The target was a CheW-like domain-containing protein from Thermodesulfobacteriota, and the binder was a helical minibinder of 70 residues.

Target sequence: MDTITFVTFYLGNFLCGIPADIIMEINKDTEITPVPLADEFILGIMNLRGQIVTVMDLAKMVGLKENIKPTVNLILKTEGEAPVSFVVERIGDIMEVPVDKIEKTPEKIEGISKEYVKNIYQLPDKILLIFDVDKLLRL

Starting binder sequence: NRIINLIKKLMKRIKDYVVKEFDLNDPDVKEFLEVYKKMEELDPNASDYQSKLEDLVLDLVDIYDKIMAQ

Co-folded model of the target and the binder:
């Protein structure tokens, strides 16, 4: 059985995921240099051990209206490019998802722009929103 | 290269803000602008372009933090 491993995290009440194999590291409490007049979802730039990392508020990027507390950096490997960080409220479980149980994104998702949601996975009490990282990185 | 272009756009926003809001005779501002000029002069086709760009951007961010701490 083929599976995909996701790092899961919360944006408000939404359980979200991105593939674990594109995450370089997860960290907290990194100093960020703000950029004046940047797009609302750009929190700034950080120096991660001599690497420039652009830091983005993922909730704002995907259109979540409620303010979240940006707490945890999900730092992505970007092959041939500088790393990017998506900041989320808190980390969920590491989740192995059978590929044949990944479903098409529904036509409407209340409270989040579905354009960034690649697929979904049904859990007993909630839905995992699988994000399209390539679309998130079209900046 | 999407991320490199974003970083350059962000450095330009910082540069425009520094020029608008700070004294151009301030030594830290002068240093910032000299490093920014070096960044603009990089050859994007050089094999070491990305590594040189990242080093200069780290310098720019560090100098900017000093300017903002005044």
């Amino acid at each position: 059985m083929d599976t995909i491993t996701f790092v899961t995290f919360y944006l408000g009440n939404f359980l979200c995921g991105i593939p674990a194999d594109i995450i370089m590291e997860i960290n907290k409490d990194t100093e960020i240099t703000p950029v004046p007049l940047a797009d609302e979802f750009i929190l700034g730039i950080m120096n991660l051990r001599g690497q420039i990392v652009t830091v983005m508020d993922l909730a704002k990027m995907v259109g979540l209206k409620e303010n979240i507390k940006p707490t945890v950096n999900l730092i992505l490997k970007t092959e041939g490019e500088a790393p990017v960080s998506f900041v989320v409220e808190r980390i969920g479980d590491i989740m192995e998802v059978p590929v044949d149980k990944i479903e098409k994104t529904p036509e409407k998702i209340e409270g989040i722009s579905k354009e960034y949601v690649k697929n979904i996975y049904q859990l007993p009490d909630k839905i995992l929103l699988i994000f399209d990282v390539d679309k998130l990185l079209r900046l | 290269n999407r991320i490199i272009n974003l970083i350059k756009k962000l450095m330009k926003r910082i540069k425009d803000y520094v020029v608008k809001e700070f004294d151009l005779n301030d030594p830290d501002v002068k240093e910032f602008l000299e490093v920014y000029k070096k960044m603009e002069e990089l050859d994007p086709n050089a094999s070491d372009y990305q590594s040189k760009l990242e080093d200069l951007v780290l310098d720019l961010v560090d100098i900017y933090d000093k300017i903002m701490a005044q």

The site was largely nonpolar. The binder's first helix lay along the target's Val35–Ala38 loop, Ile42, Ile45 and Ile52, with its N-terminal end near target Glu81, Ala82, Val84, Leu137 and Leu139. Its third helix met target Thr33, Asn47, Gly50 and Ile52. All structures and effects on binding described here were computed rather than measured, and may be mistaken.

## Mutant 1

Gln50Lys, in the third helix, left the modelled interface essentially unchanged. Glutamine had only grazed the target's Gly80–Ala82 loop, whereas lysine hydrogen-bonded to the Gly80 backbone. Binder Glu54 also gained a hydrogen bond to the target Ile52 backbone. These polar additions brought no evident benefit, and the starting design was kept.

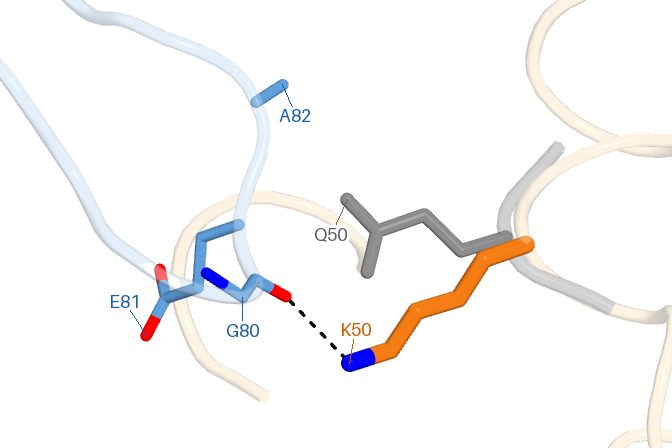
Gln50Lys beside target Gly80, Glu81 and Ala82, with the old side chain gray, the new one orange and target residues blue. Throughout, dashed lines are the polar contacts of just the one model drawn; a bond that most other predictions lack is treated as absent in the text.

## Mutant 2

With Leu6Ile, Leu10Asn and Ile14Lys in the first helix, the modelled interface deteriorated sharply. The original residues had covered target Leu139, Val35, Ile42 and Ile45, but the mutant could not be placed reliably. Putting both an amide and a charge against this nonpolar surface may have been responsible.

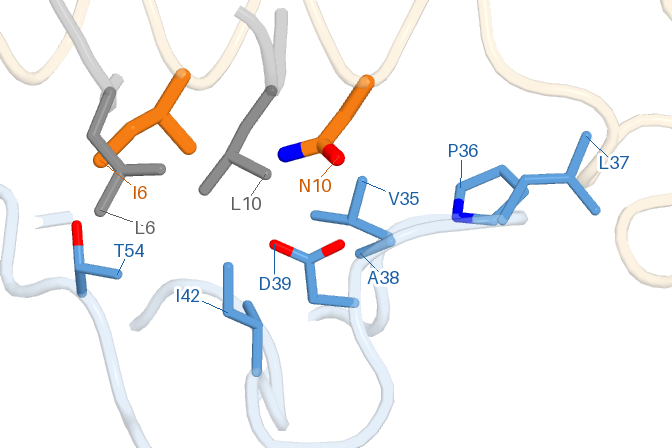
Leu10Asn and Leu6Ile, overlaid on the earlier design's pose, near target Val35, Ile42 and Thr54.

## Mutant 3

Arg13Phe improved the modelled interface. Arginine had touched target Leu37 and Ala38 and hydrogen-bonded to the Leu37 backbone. Phenylalanine gave up that bond but kept both neighbours and reached Val35, suggesting that this loop favoured nonpolar coverage. Although binder Arg2 lost contact with target Leu137, the mutant became the best design so far.

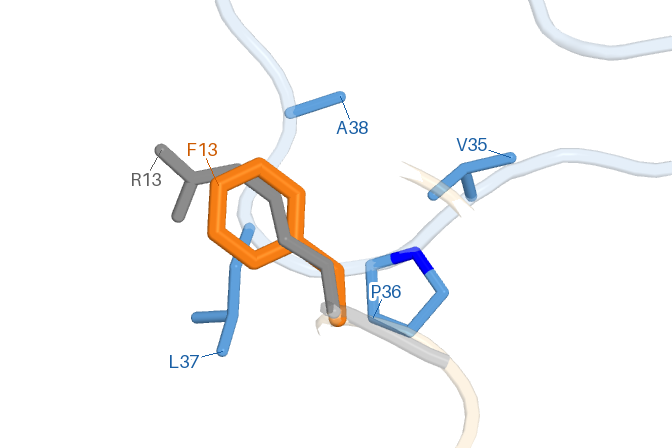
Arg13Phe with target Val35, Pro36, Leu37 and Ala38.

## Mutant 4

Combining Asn1Gln, Arg2Trp and Leu6Thr caused a large deterioration in the modelled interface. Position 1 kept its backbone hydrogen bond to target Glu81, and tryptophan touched target Arg138 and Leu139 while removing a like-charge pairing with Arg138. The smaller, polar Thr6, however, lost leucine's contact with Leu139, a possible cause.

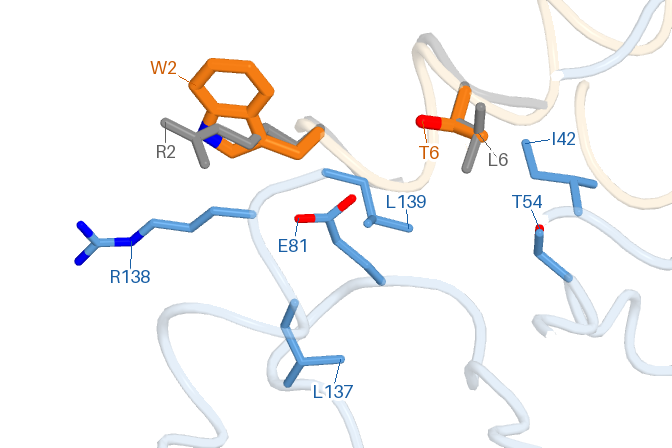
Arg2Trp and Leu6Thr near target Leu137, Arg138 and Leu139.

## Mutant 5

The modelled interface deteriorated with Ile3Met alone. Methionine still touched target Glu81 and Val84, but lost the Ala82 contact and the backbone hydrogen bond to Glu81. Isoleucine's compact, branched shape probably suited this spot better than a long, flexible chain.

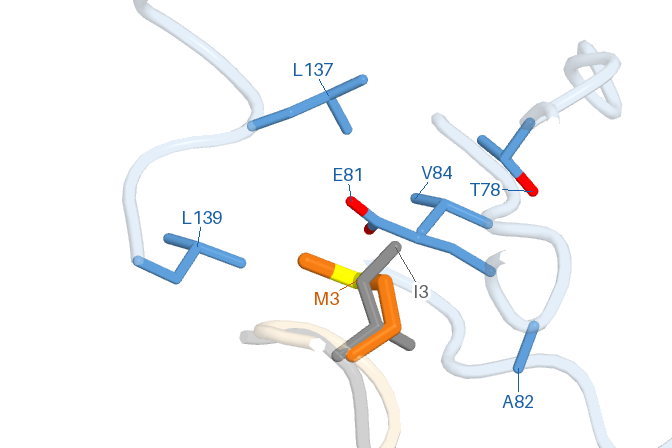
Ile3Met with target Glu81, Ala82 and Val84.

## Mutant 6

Ile3Met together with Ser47Gly and Leu53Phe also gave a poorer modelled interface. Binder positions 47 and 53 made no stable target contact before or after. Met3 kept Ala82 this time but again lacked the backbone bond to target Glu81. Binder Arg2 gained a salt bridge to Glu81 and contact with target Leu137, evidently without compensating.

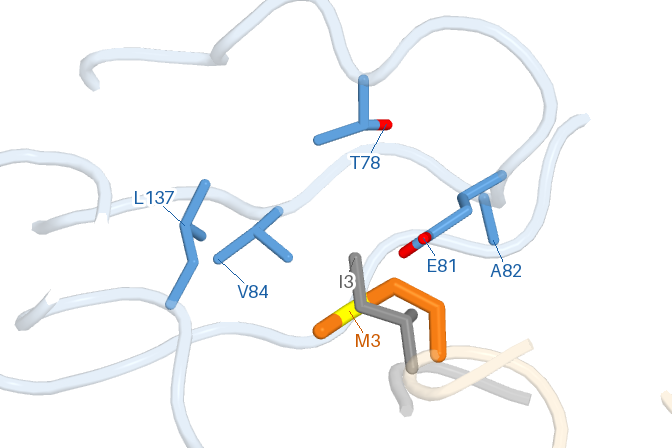
Ile3Met near target Glu81, Ala82, Val84 and Leu137.

## Mutant 7

When Ile3Met was joined by Ile14Val and Tyr17Leu, the modelled interface deteriorated severely. Met3 exchanged target Val84 for Leu139 and lost its backbone bond. The smaller Val14 and Leu17 still met target Val35 and Pro36, respectively, but binder Leu10 lost Val35. Thinner coverage of this loop may have added to the cost of methionine.

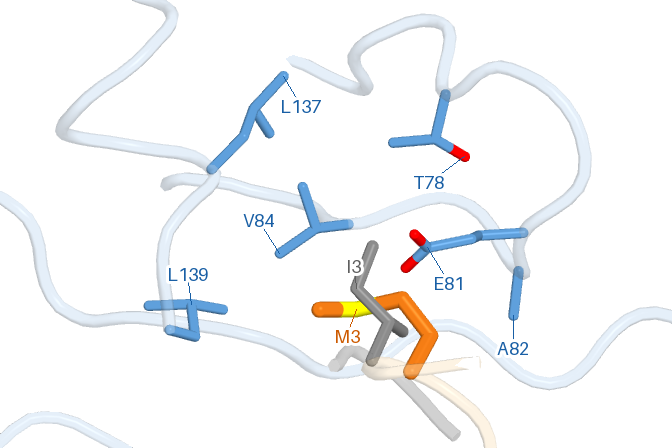
Ile3Met near target Glu81, Ala82, Val84 and Leu139.

## Mutant 8

Asp65Lys made no appreciable difference to the modelled interface. A hydrogen bond to target Thr33 gave way to a salt bridge with target Glu31, apparently an even exchange at the edge of the site. Asp65 was retained.

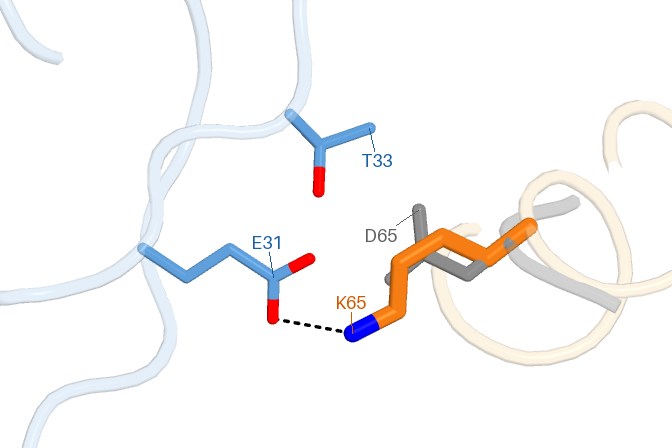
Asp65Lys with target Glu31 and Thr33.

## Mutant 9

After Arg2Asp, Glu54Ile and Val57Leu, the modelled interface was about the same. Asp2 removed the like-charge pairing with target Arg138 but found no stable partner. Ile54 met target Ile52 more fully than glutamate had, and Leu57 preserved valine's contact there, while binder Ile3 lost its packing against target Glu81. The substitutions were not adopted.

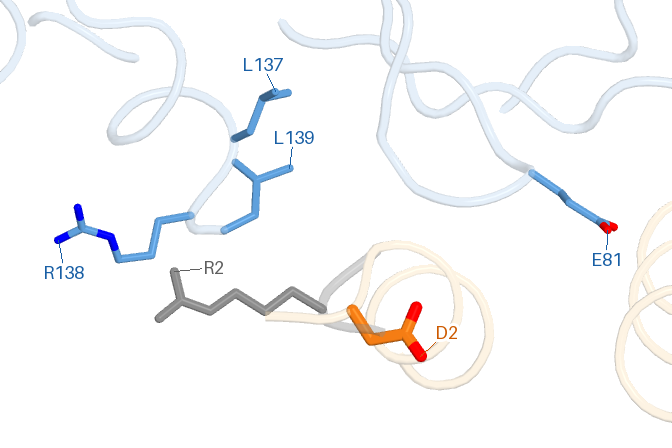
Arg2Asp near target Glu81, Leu137 and Arg138.

## Mutant 10

Phe13Arg, Val57Ile and Val61Ile led the modelled interface to deteriorate. The restored arginine touched only target Leu37, giving up Val35 and Ala38. Ile57 kept target Ile52, Ile61 added target Ile45 to Thr33, and binder Arg2 and Glu54 gained contacts. Given mutant 3, loss of the ring was the likeliest explanation.

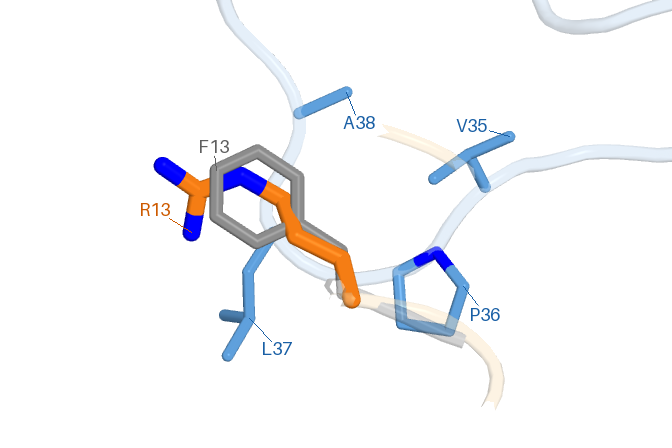
Phe13Arg with target Val35, Leu37 and Ala38.

## Mutant 11

The modelled interface deteriorated on introducing Asn1Pro, Leu6Glu and Leu10Gln. Proline lost the backbone hydrogen bond to target Glu81, and Glu6 set a charge against nonpolar target Leu139. Gln10 kept target Val35 and Ile45, lost Ile42 and hydrogen-bonded to Thr54. The individual effects could not be separated.

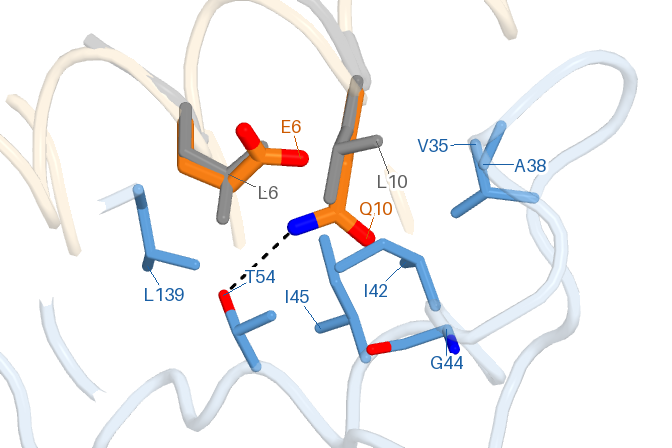
Leu10Gln and Leu6Glu near target Val35, Ile42, Ile45, Thr54 and Leu139.

## Mutant 12

Ile4Glu, Leu6Asp and Glu54Tyr produced a far poorer modelled interface. Position 4 still had no stable partner, and Tyr54 lay against target Ala82 and hydrogen-bonded to its backbone. However, Asp6 lost target Leu139, and binder Ile3 lost Ala82, Val84 and its backbone bond to Glu81. The start of the first helix appeared to have loosened.

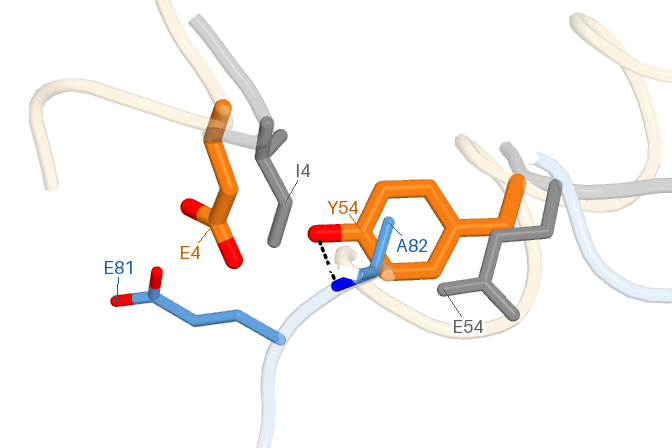
Glu54Tyr and Ile4Glu with target Glu81 and Ala82.

## Mutant 13

With Ile14Phe, Asn45Lys and Val57Ala, the modelled interface improved. Ile14 had touched only target Val35, whereas phenylalanine spanned Thr33, Pro34, Val35, Pro36 and Ile45. Binder position 45 made no stable contact either way, and Ala57 largely withdrew from target Ile52.

Binder Leu6, Met11 and Glu54 gained contacts with target Thr54, Ile45 and Ile52, respectively, while binder Leu10 lost Ile45 and Ile3 lost its backbone bond. The ring's broad coverage was a plausible source of the gain, though it was not tested alone. All three substitutions were carried into the new best design so far.

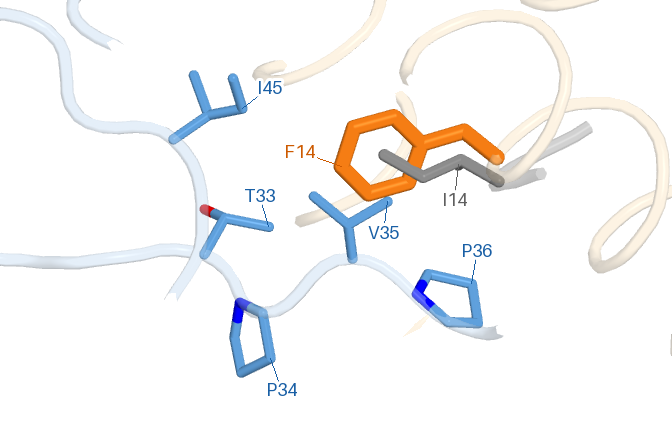
Ile14Phe with target Thr33, Pro34, Val35, Pro36 and Ile45.

## Mutant 14

A large deterioration of the modelled interface followed Leu10Phe, Phe14Tyr and Gln50Lys. Tyr14 hydrogen-bonded to the target Pro34 backbone but lost Val35, Pro36 and Ile45. Phe10 traded target Ile42 for Ile45, which binder Met11 no longer touched. Lys50 lacked the bond to the target Gly80 backbone that glutamine had by now formed. The added hydroxyl and neighbouring bulk may have displaced the ring at position 14.

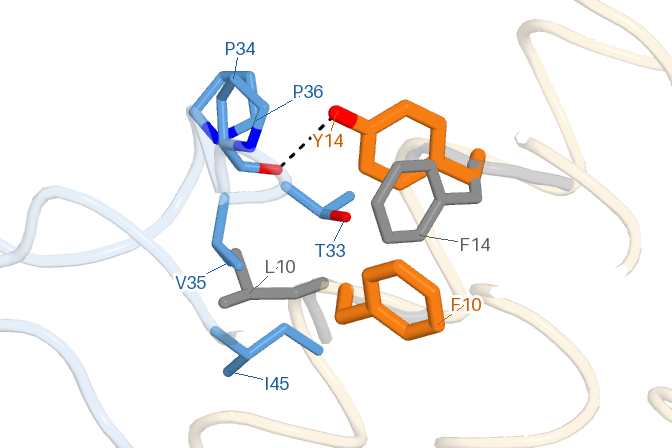
Phe14Tyr and Leu10Phe near target Pro34, Val35, Pro36 and Ile45, with the old binder overlaid on the new pose.

## Mutant 15

Asn1Leu, Arg2Val and Leu10Glu left the modelled interface roughly level. Leu1 exchanged a hydrogen bond to target Gly80 for contact with Leu137–Leu139, while Val2 lost Leu137 and binder Leu6 lost Leu139. Glu10 lost target Ile42 but touched Val35, Ile45 and Thr54, hydrogen-bonding to the last, which may have offset its polarity. The mutant was not kept.

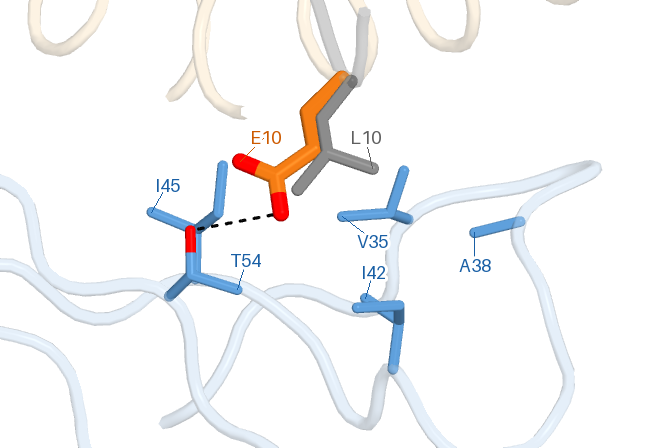
Leu10Glu with target Val35, Ile42, Ile45 and Thr54.

## Mutant 16

The modelled interface deteriorated drastically with Leu10His, Met11Tyr and Leu58Gln, and no dependable binding arrangement emerged. Leu10 had covered target Val35 and Ile42, Met11 had met Ile45, and Leu58 had rested on Asn47 and Gly50–Ile52. Making both helices more polar at once probably disrupted this packing.

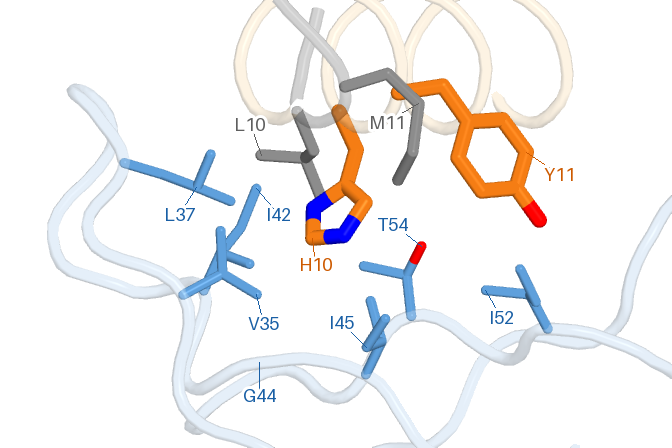
Leu10His and Met11Tyr near target Val35, Ile42 and Ile45.

## Mutant 17

Ile3Val, Glu54Ile and Tyr64Met left the modelled interface much poorer. Val3 exchanged target Glu81 for Thr78, and Ile54 kept target Ile52. Met64 lost tyrosine's contacts with target Thr33 and Pro36, and binder Phe14 lost Pro34, suggesting that the two rings had covered this loop together. The shorter Val3 may also have contributed.

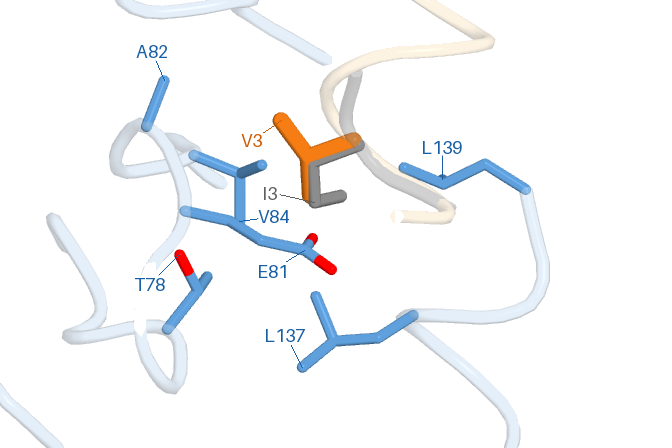
Ile3Val with target Thr78, Glu81, Ala82 and Val84.

## Mutant 18

Phe14Tyr, Ala57Arg and Leu58Lys caused the modelled interface to deteriorate greatly, leaving the binder's placement uncertain. They added a hydroxyl to the ring covering target Thr33–Pro36 and put two long, charged side chains where Ala57 and Leu58 had faced target Ile52. Either change could have been incompatible with these largely nonpolar surfaces.

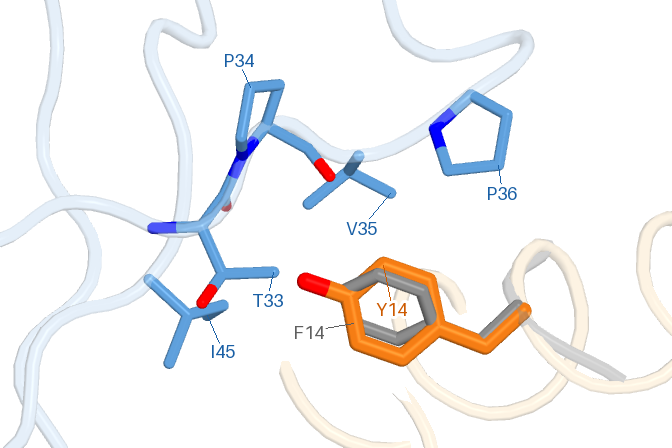
Phe14Tyr, overlaid on the earlier design's pose, near target Thr33–Pro36 and Ile45.

## Final design and target preferences

The best design overall was mutant 13, carrying Arg13Phe, Ile14Phe, Asn45Lys and Val57Ala. Its interface was confidently modelled and greatly improved over the start.

Final binder sequence: NRIINLIKKLMKFFKDYVVKEFDLNDPDVKEFLEVYKKMEELDPKASDYQSKLEDLALDLVDIYDKIMAQ

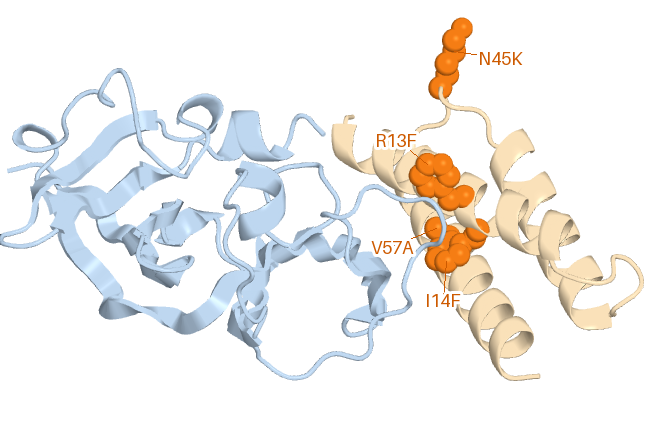
The final complex, with the target pale blue, the binder pale orange and side chains that differ from the start as orange spheres.

The predictions favoured aromatic coverage of the target's Thr33–Ala38 loop by binder Phe13 and Phe14, flanked by Tyr17 and Tyr64. Only Phe13 had support from a single substitution. They also favoured isoleucine over methionine at position 3, against target Ala82 and Val84. Evidence from combined substitutions supported keeping binder Leu6 near target Leu139 and Leu58 beside target Ile52. Binder position 10 suited leucine, although glutamate bonded to target Thr54 was tolerated in one combination.

Binder positions 50 and 65 accepted lysine without benefit, and added hydrogen bonds or salt bridges did not reliably help. The predictions argued against arginine at position 13 and methionine at 3. Less directly, they disfavoured tyrosine at 14, polar residues at 6 or 58, and making several nonpolar contact residues polar at once.